User: The target is a DUF1259 domain-containing protein from Planococcaceae.

Target sequence: MKGLDKAMHTASLKTAAEKISFLLDAEIERTDGLWQIRKQRLVKNSENTFCMMNFSVEVGPFDENGIAVNKASVFLLPEELPHFTSALWRHPISFPTNFSQSQTVEQHLYCLHLESKEPPEDFVERLAGALQIILE

Starting minibinder: PSREEILRRAEEISKKLEKKIIEEGIKTPEDSLILLAKEMGIEVPSISPGGIFLIMPDEQEELVKETWKRLKKFLRRLRQ

Computed backbone of the complex, before any changes:
């Protein structure tokens, strides 16, 4: 029974990785038990200037129940921050009590830092939803 | 320009840039975008850790996006 449970847990992680990759339209790099995604957005700001901005997601380590430590860094234009933040907090998937959010300001950009312990599918679904709102 | 022409030009420019990326040992998306801007005559007034700002004419927007899409795929292939 234990071997079957471990095999099913591994298959569940594969499914989670596939979902996360789909939601973010990105490939996962696996290093030392961590899943890492790095992606760029090319957006036009309110002054009609284009900016290539980074975001990254790191998932892991996992526990036996599929809960992971999730971290994201999202660079945002000032005009994007209110809409992105609102989308995060209004998302149907509620934040766990361990969710944290902070931000830093660099020149004309904000970097939003997010962290939680929850199923990474939930973390990423919320994140992808917020990203989709500001891409419009 | 037609969509077909934009895609053809994006392919040409991306292939030229791929050669330069290899020749110059460029390893980051940031440096690749700067190289793209130089090749296409696009002004880069500001560079920061989180973003690179570009000033480009509206008529070049689609071409730049298509060229960049191809370069990102190339960079992923290089790093595997």
């Amino acid at each position: 029974m234990k071997g079957l449970d471990k095999a099913m847990h591994t298959a569940s992680l594969k499914t989670a990785a596939e979902k996360i990759s789909f939601l973010l339209d990105a490939e996962i790099e696996r290093t030392d038990g961590l899943w890492q995604i790095r992606k760029q957005r090319l957006v036009k700001n309110s002054e009609n200037t284009f900016c290539m901005m980074n975001f990254s997601v790191e998932v892991g380590p996992f526990d036996e129940n599929g809960i992971a430590v999730n971290k994201a860094s999202v660079f945002l234009l000032p005009e994007e921050l209110p809409h992105f933040t609102s989308a995060l907090w209004r998302h149907p998937i509620s934040f766990p009590t361990n969710f944290s959010q902070s931000q830093t300001v660099e020149q004309h950009l904000y970097c939003l830092h997010l962290e939680s312990k929850e199923p990474p599918e939930d973390f990423v679904e919320r994140l992808a939803g917020a990203l989709q709102i500001i891409l419009e | 320009p037609s969509r077909e022409e934009i895609l053809r030009r994006a392919e040409e420019i991306s292939k030229k840039l791929e050669k330069k990326i290899i020749e110059e040992g460029i390893k980051t998306p940031e440096d690749s975008l700067i190289l793209l801007a130089k090749e296409m005559g696009i002004e880069v007034p500001s560079i920061s850790p989180g973003g690179i700002f570009l000033i480009m004419p509206d008529e070049q927007e689609e071409l730049v996006k298509e060229t960049w899409k191809r370069l990102k795929k190339f960079l992923r292939r290089l790093r595997q």

All structures and binding effects here are model predictions, and experiments might show otherwise.

The first design puts methionine in place of binder Phe53 and tyrosine in place of Leu54. Phe53 rests against target Thr49, Cys51 and Leu109, while Leu54 contacts target Phe50 through side chain and backbone. I'm worried this might wreck binding. Should I be?

Expert: Yes, binding is predicted to worsen. No reliable pose emerges, but a flexible methionine and a bulky tyrosine may fit poorly where the binder's strand pairs with the target's.

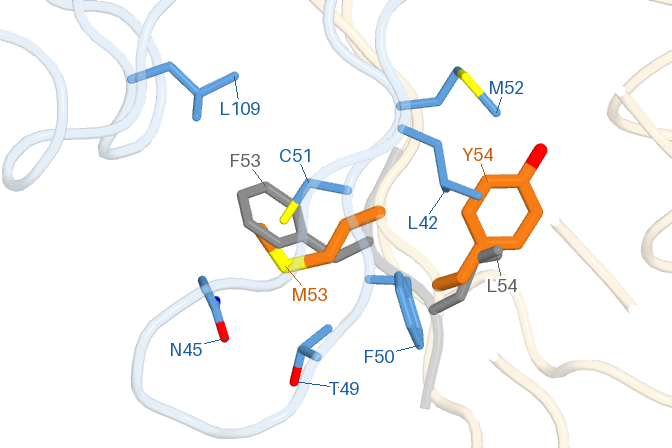
Methionine at 53 and tyrosine at 54 near target Thr49, Phe50, Cys51 and Leu109, with old side chains gray, new ones orange and target residues blue. In every panel, a dashed line is a polar contact in that particular model; the text goes by what most predictions agree on, which may be fewer bonds.

User: Assess glycine in place of Pro29, aspartate in place of Glu61 and asparagine in place of Arg76. Pro29 touches target Gln40, Glu61 lies against target Phe50 and salt-bridges Lys44, and Arg76 grazes target Glu27.

Expert: Likely to lose much affinity, with no dependable pose. Shorter aspartate might reach Lys44 less easily, and glycine could loosen its helix.

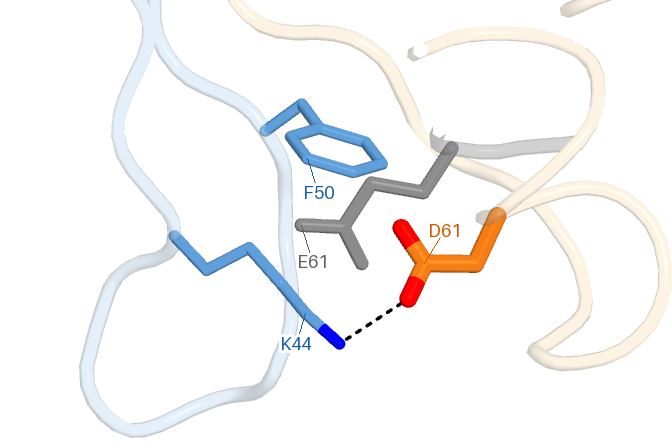
Aspartate at 61 with target Lys44 and Phe50.

User: True or false: at those same contacts, arginine in place of Pro29, leucine in place of Phe53 and aspartate in place of Glu61 change binding very little.

Expert: False; predicted binding deteriorates, and the pose is uncertain. Leucine may cover Phe53's patch less fully, though any of the three could be responsible.

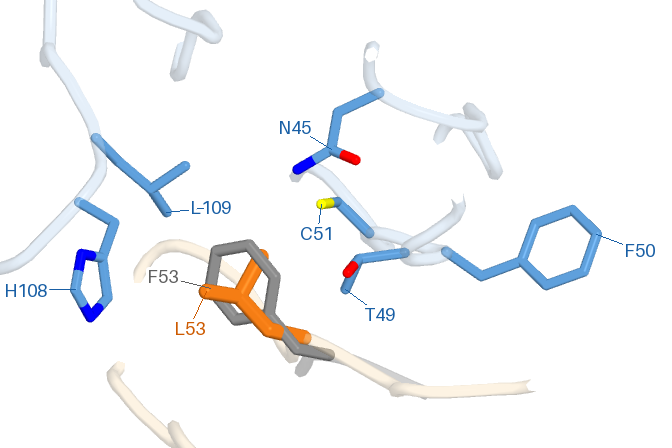
Leucine at 53 near target Thr49, Cys51 and Leu109.

User: Should I worry about leucine in place of Ser48, alanine in place of Gly50 and lysine in place of Phe53? Ser48 brushes target Gln107 and Leu109, and Gly50 shares a backbone hydrogen bond with target Asn54.

Expert: Yes, weaker binding is expected, with no clear placement. Lysine brings charge to a largely nonpolar patch, and the loop may need glycine's flexibility. The starting design remains the running best.

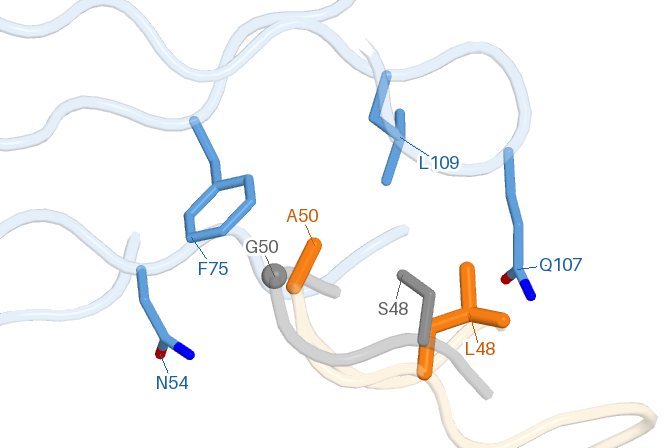
Leucine at 48 and alanine at 50 near target Asn54, Phe75, Gln107 and Leu109.

User: Assess isoleucine in place of Leu33 and phenylalanine in place of Ile52. Both old side chains touch target Met52, and Ile52 also pairs with its backbone.

Expert: Likely to gain affinity, making this the running best. Ile33 still touches Met52, while Phe52 keeps only the backbone bond. Binder Ile55 now meets target Thr49 and binder Asp58 hydrogen-bonds to target Asn48, although binder Pro29, Glu30 and Phe53 lose some packing. The gain may come from a shift in how the binder sits.

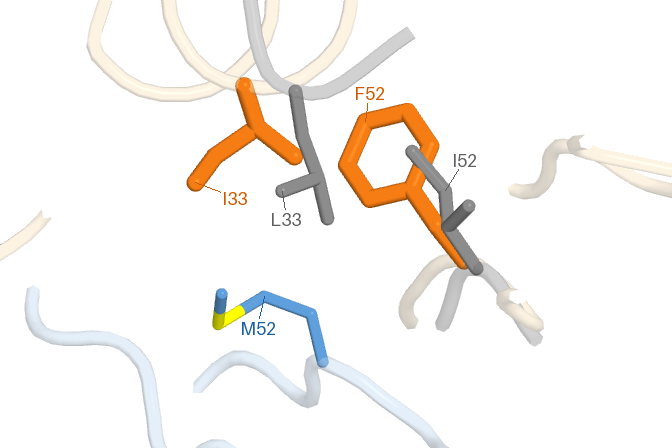
Isoleucine at 33 and phenylalanine at 52 with target Met52.

User: True or false: serine in place of Gly50, phenylalanine in place of Leu54 and lysine in place of Arg76 matter little. The old residues contact target Asn54, Phe50 and Glu27, respectively.

Expert: False; computed binding deteriorates sharply, leaving no trustworthy pose. Serine could strain the loop, or the new ring could crowd target Phe50.

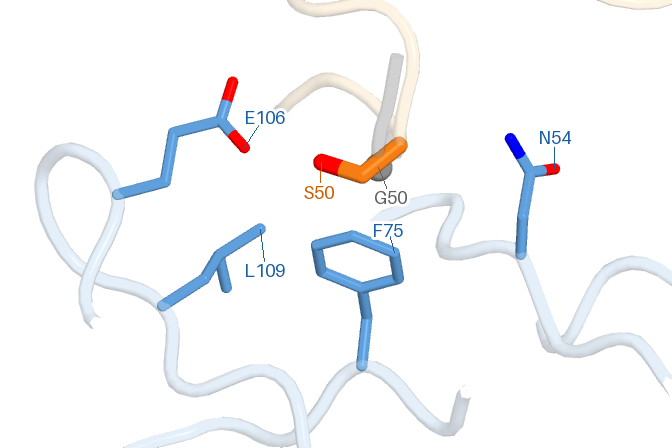
Serine at 50 near target Asn54, Phe75, Glu106 and Leu109.

User: Might valine in place of Pro57, alanine in place of Val64 and leucine in place of Lys65 hurt? Pro57 skims target Asn48 and Phe50, and the other two lean on target Leu42.

Expert: Yes, binding is predicted to fall steeply, and no pose is convincing. Alanine probably covers less of Leu42, and losing proline may relax the turn before the last helix.

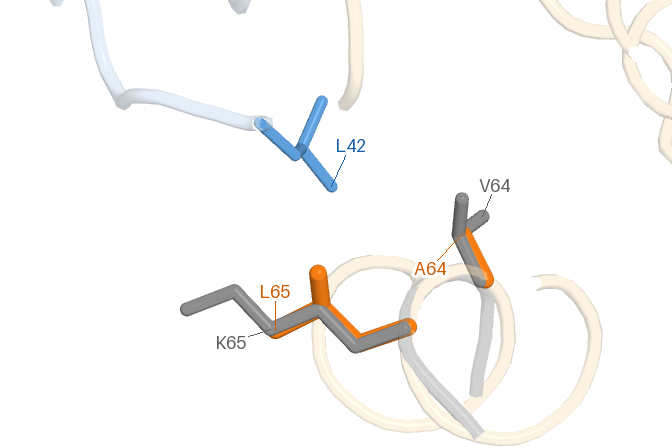
Alanine at 64 and leucine at 65 beside target Leu42, laid onto the earlier design's pose.

User: Assess alanine in place of Gly51, isoleucine in place of Leu54 and lysine in place of Arg79. Gly51 grazes target Met52, Met53, Asn54 and Leu109, Leu54 holds target Phe50, and Arg79 packs and salt-bridges with target Glu29.

Expert: Likely to lose a great deal of affinity. Ala51 makes only light contact, Ile54 keeps just the backbone bond, and Lys79 just the salt bridge. Binder Pro29 regains target Gln40, but binder Asp58 lets go of target Asn48. Those losses together may explain the drop.

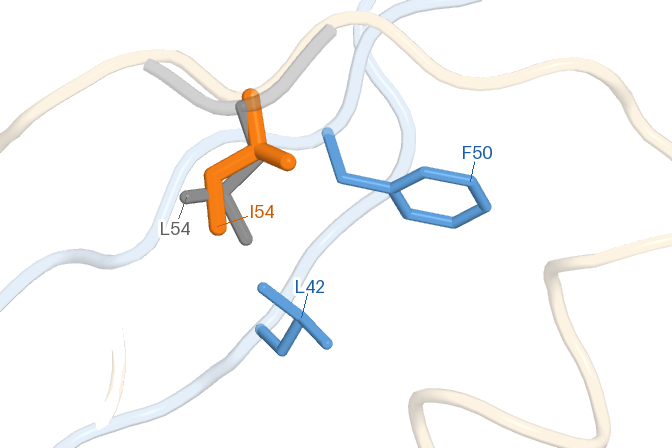
Isoleucine at 54 with target Leu42 and Phe50.

User: True or false: phenylalanine in place of Leu54, beside target Phe50, and glycine in place of Lys65, beside target Leu42, barely change binding.

Expert: False; modelled binding is far weaker, with no settled pose. Glycine may destabilize the helix. Every design with an aromatic at 54 has also lost ground, suggesting limited room, though that mutation never comes alone.

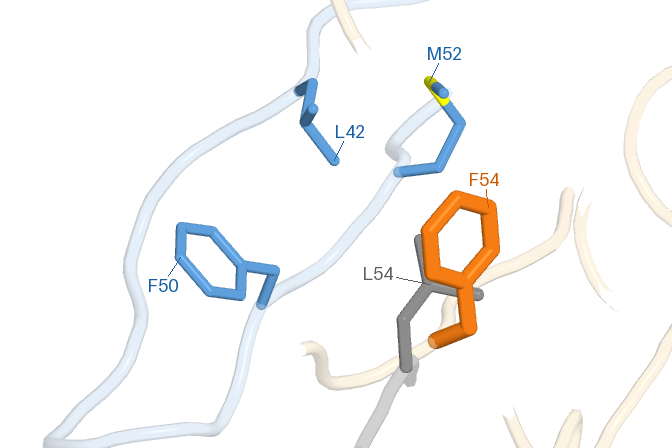
Phenylalanine at 54 near target Leu42, Phe50 and Met52, laid onto the earlier design's pose.

User: I'm worried about alanine in place of Ile55 and phenylalanine in place of Asp58. Ile55 touches target Thr49, while Asp58 salt-bridges target Lys44 and hydrogen-bonds to Asn48. Should I be?

Expert: Yes, a large loss is predicted, and the pose is unresolved. Phenylalanine cannot supply aspartate's charge or side-chain hydrogen bonds, and alanine offers less packing surface.

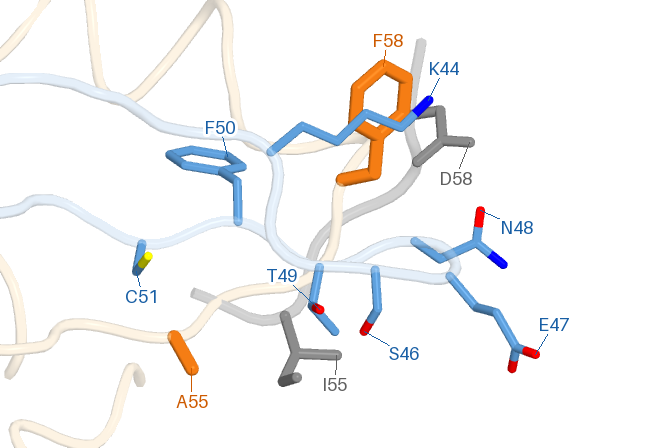
Alanine at 55 and phenylalanine at 58 near target Lys44, Asn48 and Thr49.

User: Assess alanine in place of Pro57, which skims target Asn48 and Phe50, with arginine in place of Lys65, which rests on target Leu42.

Expert: Likely to lose affinity. Arg65 stays on Leu42 and adds a hydrogen bond to its backbone, while Ala57 makes no lasting contact. Despite gains elsewhere, binder Met56 and Asp58 lose backbone bonds to target Asn48, perhaps because proline held that turn in shape.

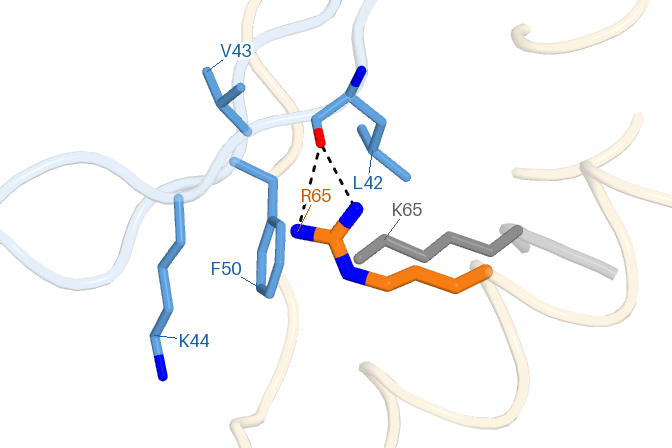
Arginine at 65 near target Leu42, Val43, Lys44 and Phe50.

User: True or false: tryptophan in place of Phe52, which pairs with target Met52's backbone, and isoleucine in place of Arg76, which touches target Glu27, change little.

Expert: False; predicted binding improves, giving a new running best. Trp52 keeps the backbone bond and restores packing on Met52, while Ile76 touches target Glu29. Binder Lys72 gains hydrogen bonds to target Gln40 and the Arg38 backbone, though binder Ile55 leaves target Thr49. Better coverage of Met52 is one plausible contributor.

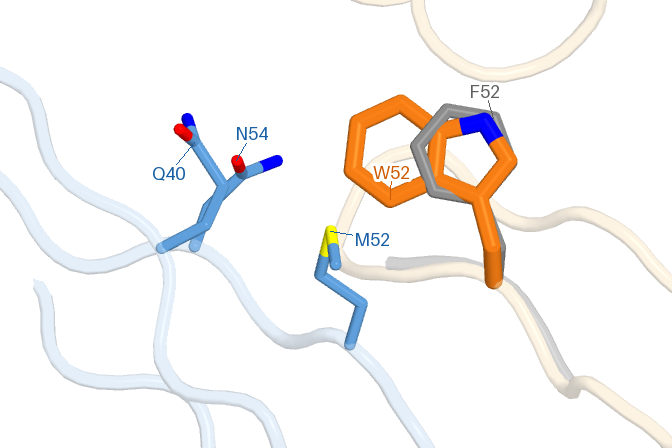
Tryptophan at 52 with target Gln40, Met52 and Asn54.

User: Could threonine in place of Ser48 and arginine in place of Ile76 damage binding? The old residues sit against target Gln107 and Glu29, respectively.

Expert: Yes, binding is expected to weaken. Thr48 still touches Gln107, and Arg76 trades Glu29 for packing and a salt bridge with target Glu27. These contacts don't readily explain the loss.

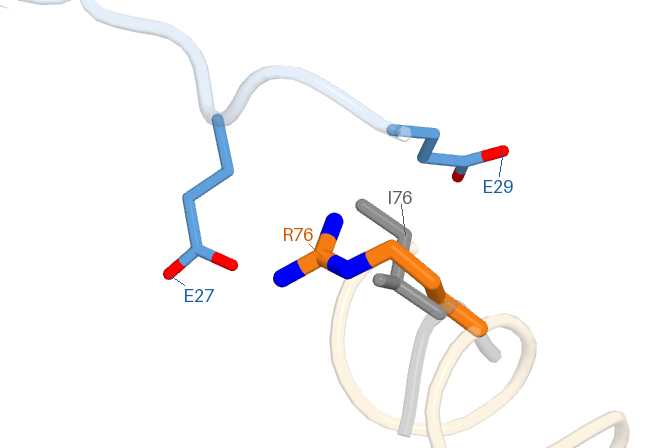
Arginine at 76 with target Glu27 and Glu29.

User: Assess isoleucine in place of Trp52, phenylalanine in place of Glu61 and phenylalanine in place of Trp68. Trp52 lies on target Met52, Glu61 on target Phe50, and Trp68 on target Met52 and Gln40, hydrogen-bonding to the latter.

Expert: Likely to gain affinity, so this becomes the running best. Ile52 keeps both packing and backbone pairing, and Phe68 keeps the packing without the hydrogen bond. Phe61 spreads across target Leu42, Val43 and Phe50, a nonpolar patch that probably suits a ring better than a charge. Binder Glu30 gains polar links to target Arg38 and Asn54, while binder Val64 and Lys65 leave Leu42. No mutation earns the credit alone.

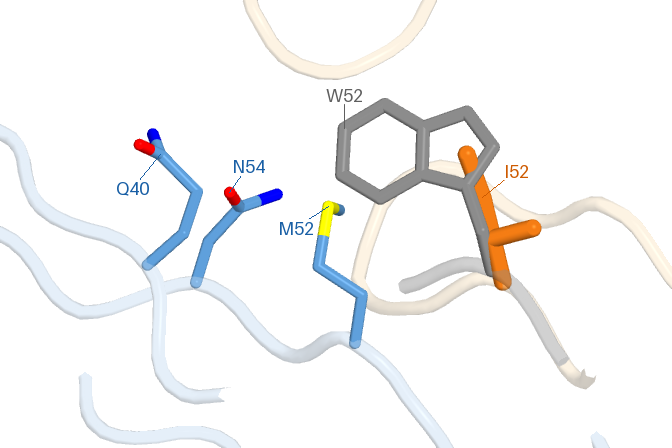
Isoleucine at 52 with target Gln40, Met52 and Asn54.

User: True or false: alanine in place of Gly51, isoleucine in place of Leu54 and arginine in place of Ile76 change binding very little. Gly51 brushes the target strand around Met52, Leu54 pairs with target Phe50's backbone, and Ile76 grazes target Glu27.

Expert: True, as predicted here, and the running best stays. Ala51 remains a light contact, Ile54 adds packing on Phe50, and Arg76 finds no steady partner. The same mutations at 51 and 54 fared far worse alongside lysine at 79, so their effect may depend on the surrounding sequence, or that lysine was the problem.

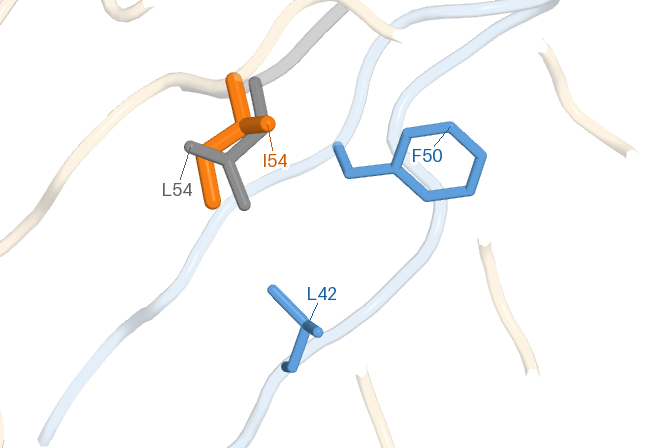
Isoleucine at 54 with target Leu42 and Phe50.

User: Should I worry about leucine in place of Met56, glutamate in place of Phe61 and proline in place of Glu62? Met56 touches target Phe50 and bonds to Asn48's backbone, Phe61 covers its nonpolar patch, and Glu62 has no steady target contact.

Expert: Yes, predicted binding drops heavily. Leu56 and Glu61 still touch Phe50, and Glu61 salt-bridges target Lys44, but it abandons Leu42 and Val43. Binder residues 56 and 58 lose their hydrogen bonds to Asn48. Pro62 makes no stable contact and may distort the helix.

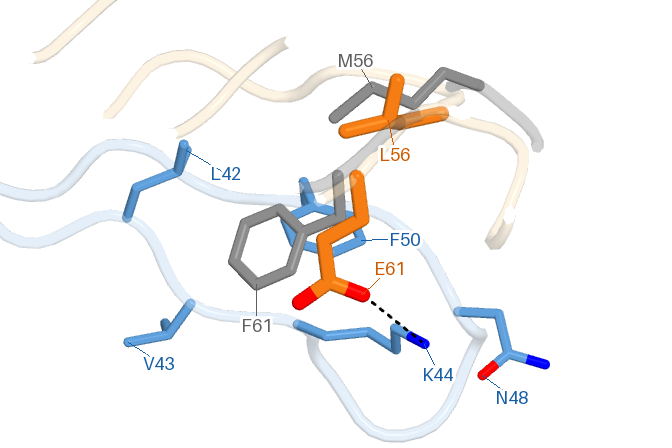
Leucine at 56 and glutamate at 61 near target Leu42, Val43, Lys44, Asn48 and Phe50.

User: Assess proline in place of Ile52, which packs and pairs with target Met52, and methionine in place of Phe68, which touches target Gln40 and Met52.

Expert: Likely to lose much affinity. Pro52 keeps its Met52 contacts, and Met68 swaps Gln40 for target Leu42. However, binder Pro49 loses its bond to target Asn54, and binder Gly50 no longer pairs with that residue's backbone. Proline lacks an amide hydrogen and may bend the strand.

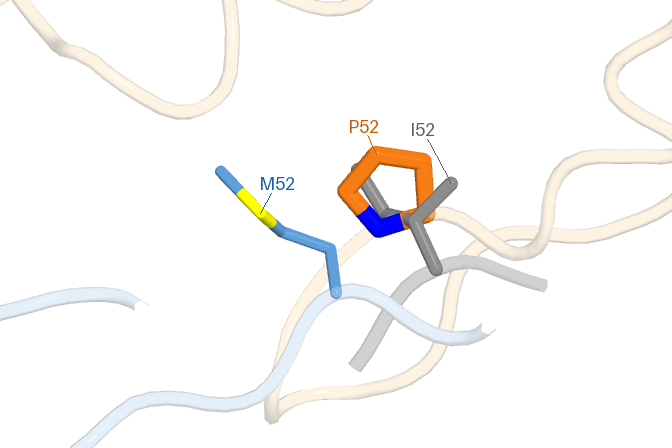
Proline at 52 with target Met52.

User: Which design is best overall, and what does this target want?

Expert: The best has isoleucine at 33 and 76 and phenylalanine at 61 and 68, with position 52 back to isoleucine. It is predicted to bind far better than the start, with a confidently modelled interface.

Final sequence: PSREEILRRAEEISKKLEKKIIEEGIKTPEDSIILLAKEMGIEVPSISPGGIFLIMPDEQFELVKETFKRLKKFLIRLRQ

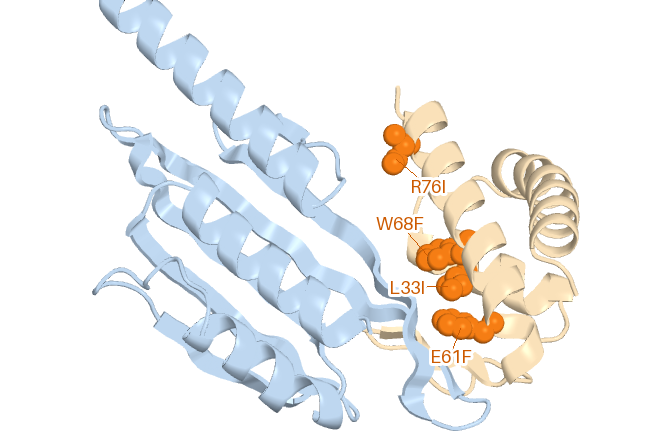
The whole final complex, target pale blue and binder pale orange, with side chains that differ from the start as orange spheres.

The predictions favor a binder strand paired along the target's backbone, with binder Gly50, Ile52, Leu54 and Met56 meeting target Asn54, Met52, Phe50 and Asn48. Around it they favor nonpolar side chains: binder Ile33, Ile52 and Phe68 over target Met52, Phe53 against target Cys51 and Leu109, and Phe61 across target Leu42, Val43 and Phe50. Position 52 accepts isoleucine, phenylalanine or tryptophan. At the edges they favor complementary charges, with binder Asp58 at target Lys44 and Asn48, Glu30 at target Arg38, and Arg79 at target Glu29.

Since mutations always come in groups, the cautions are tentative: avoid aromatics at binder position 54, proline at 52 or 62, and replacing Gly50, Phe53, Pro57 or Asp58. An added salt bridge alone is no assurance of better predicted binding.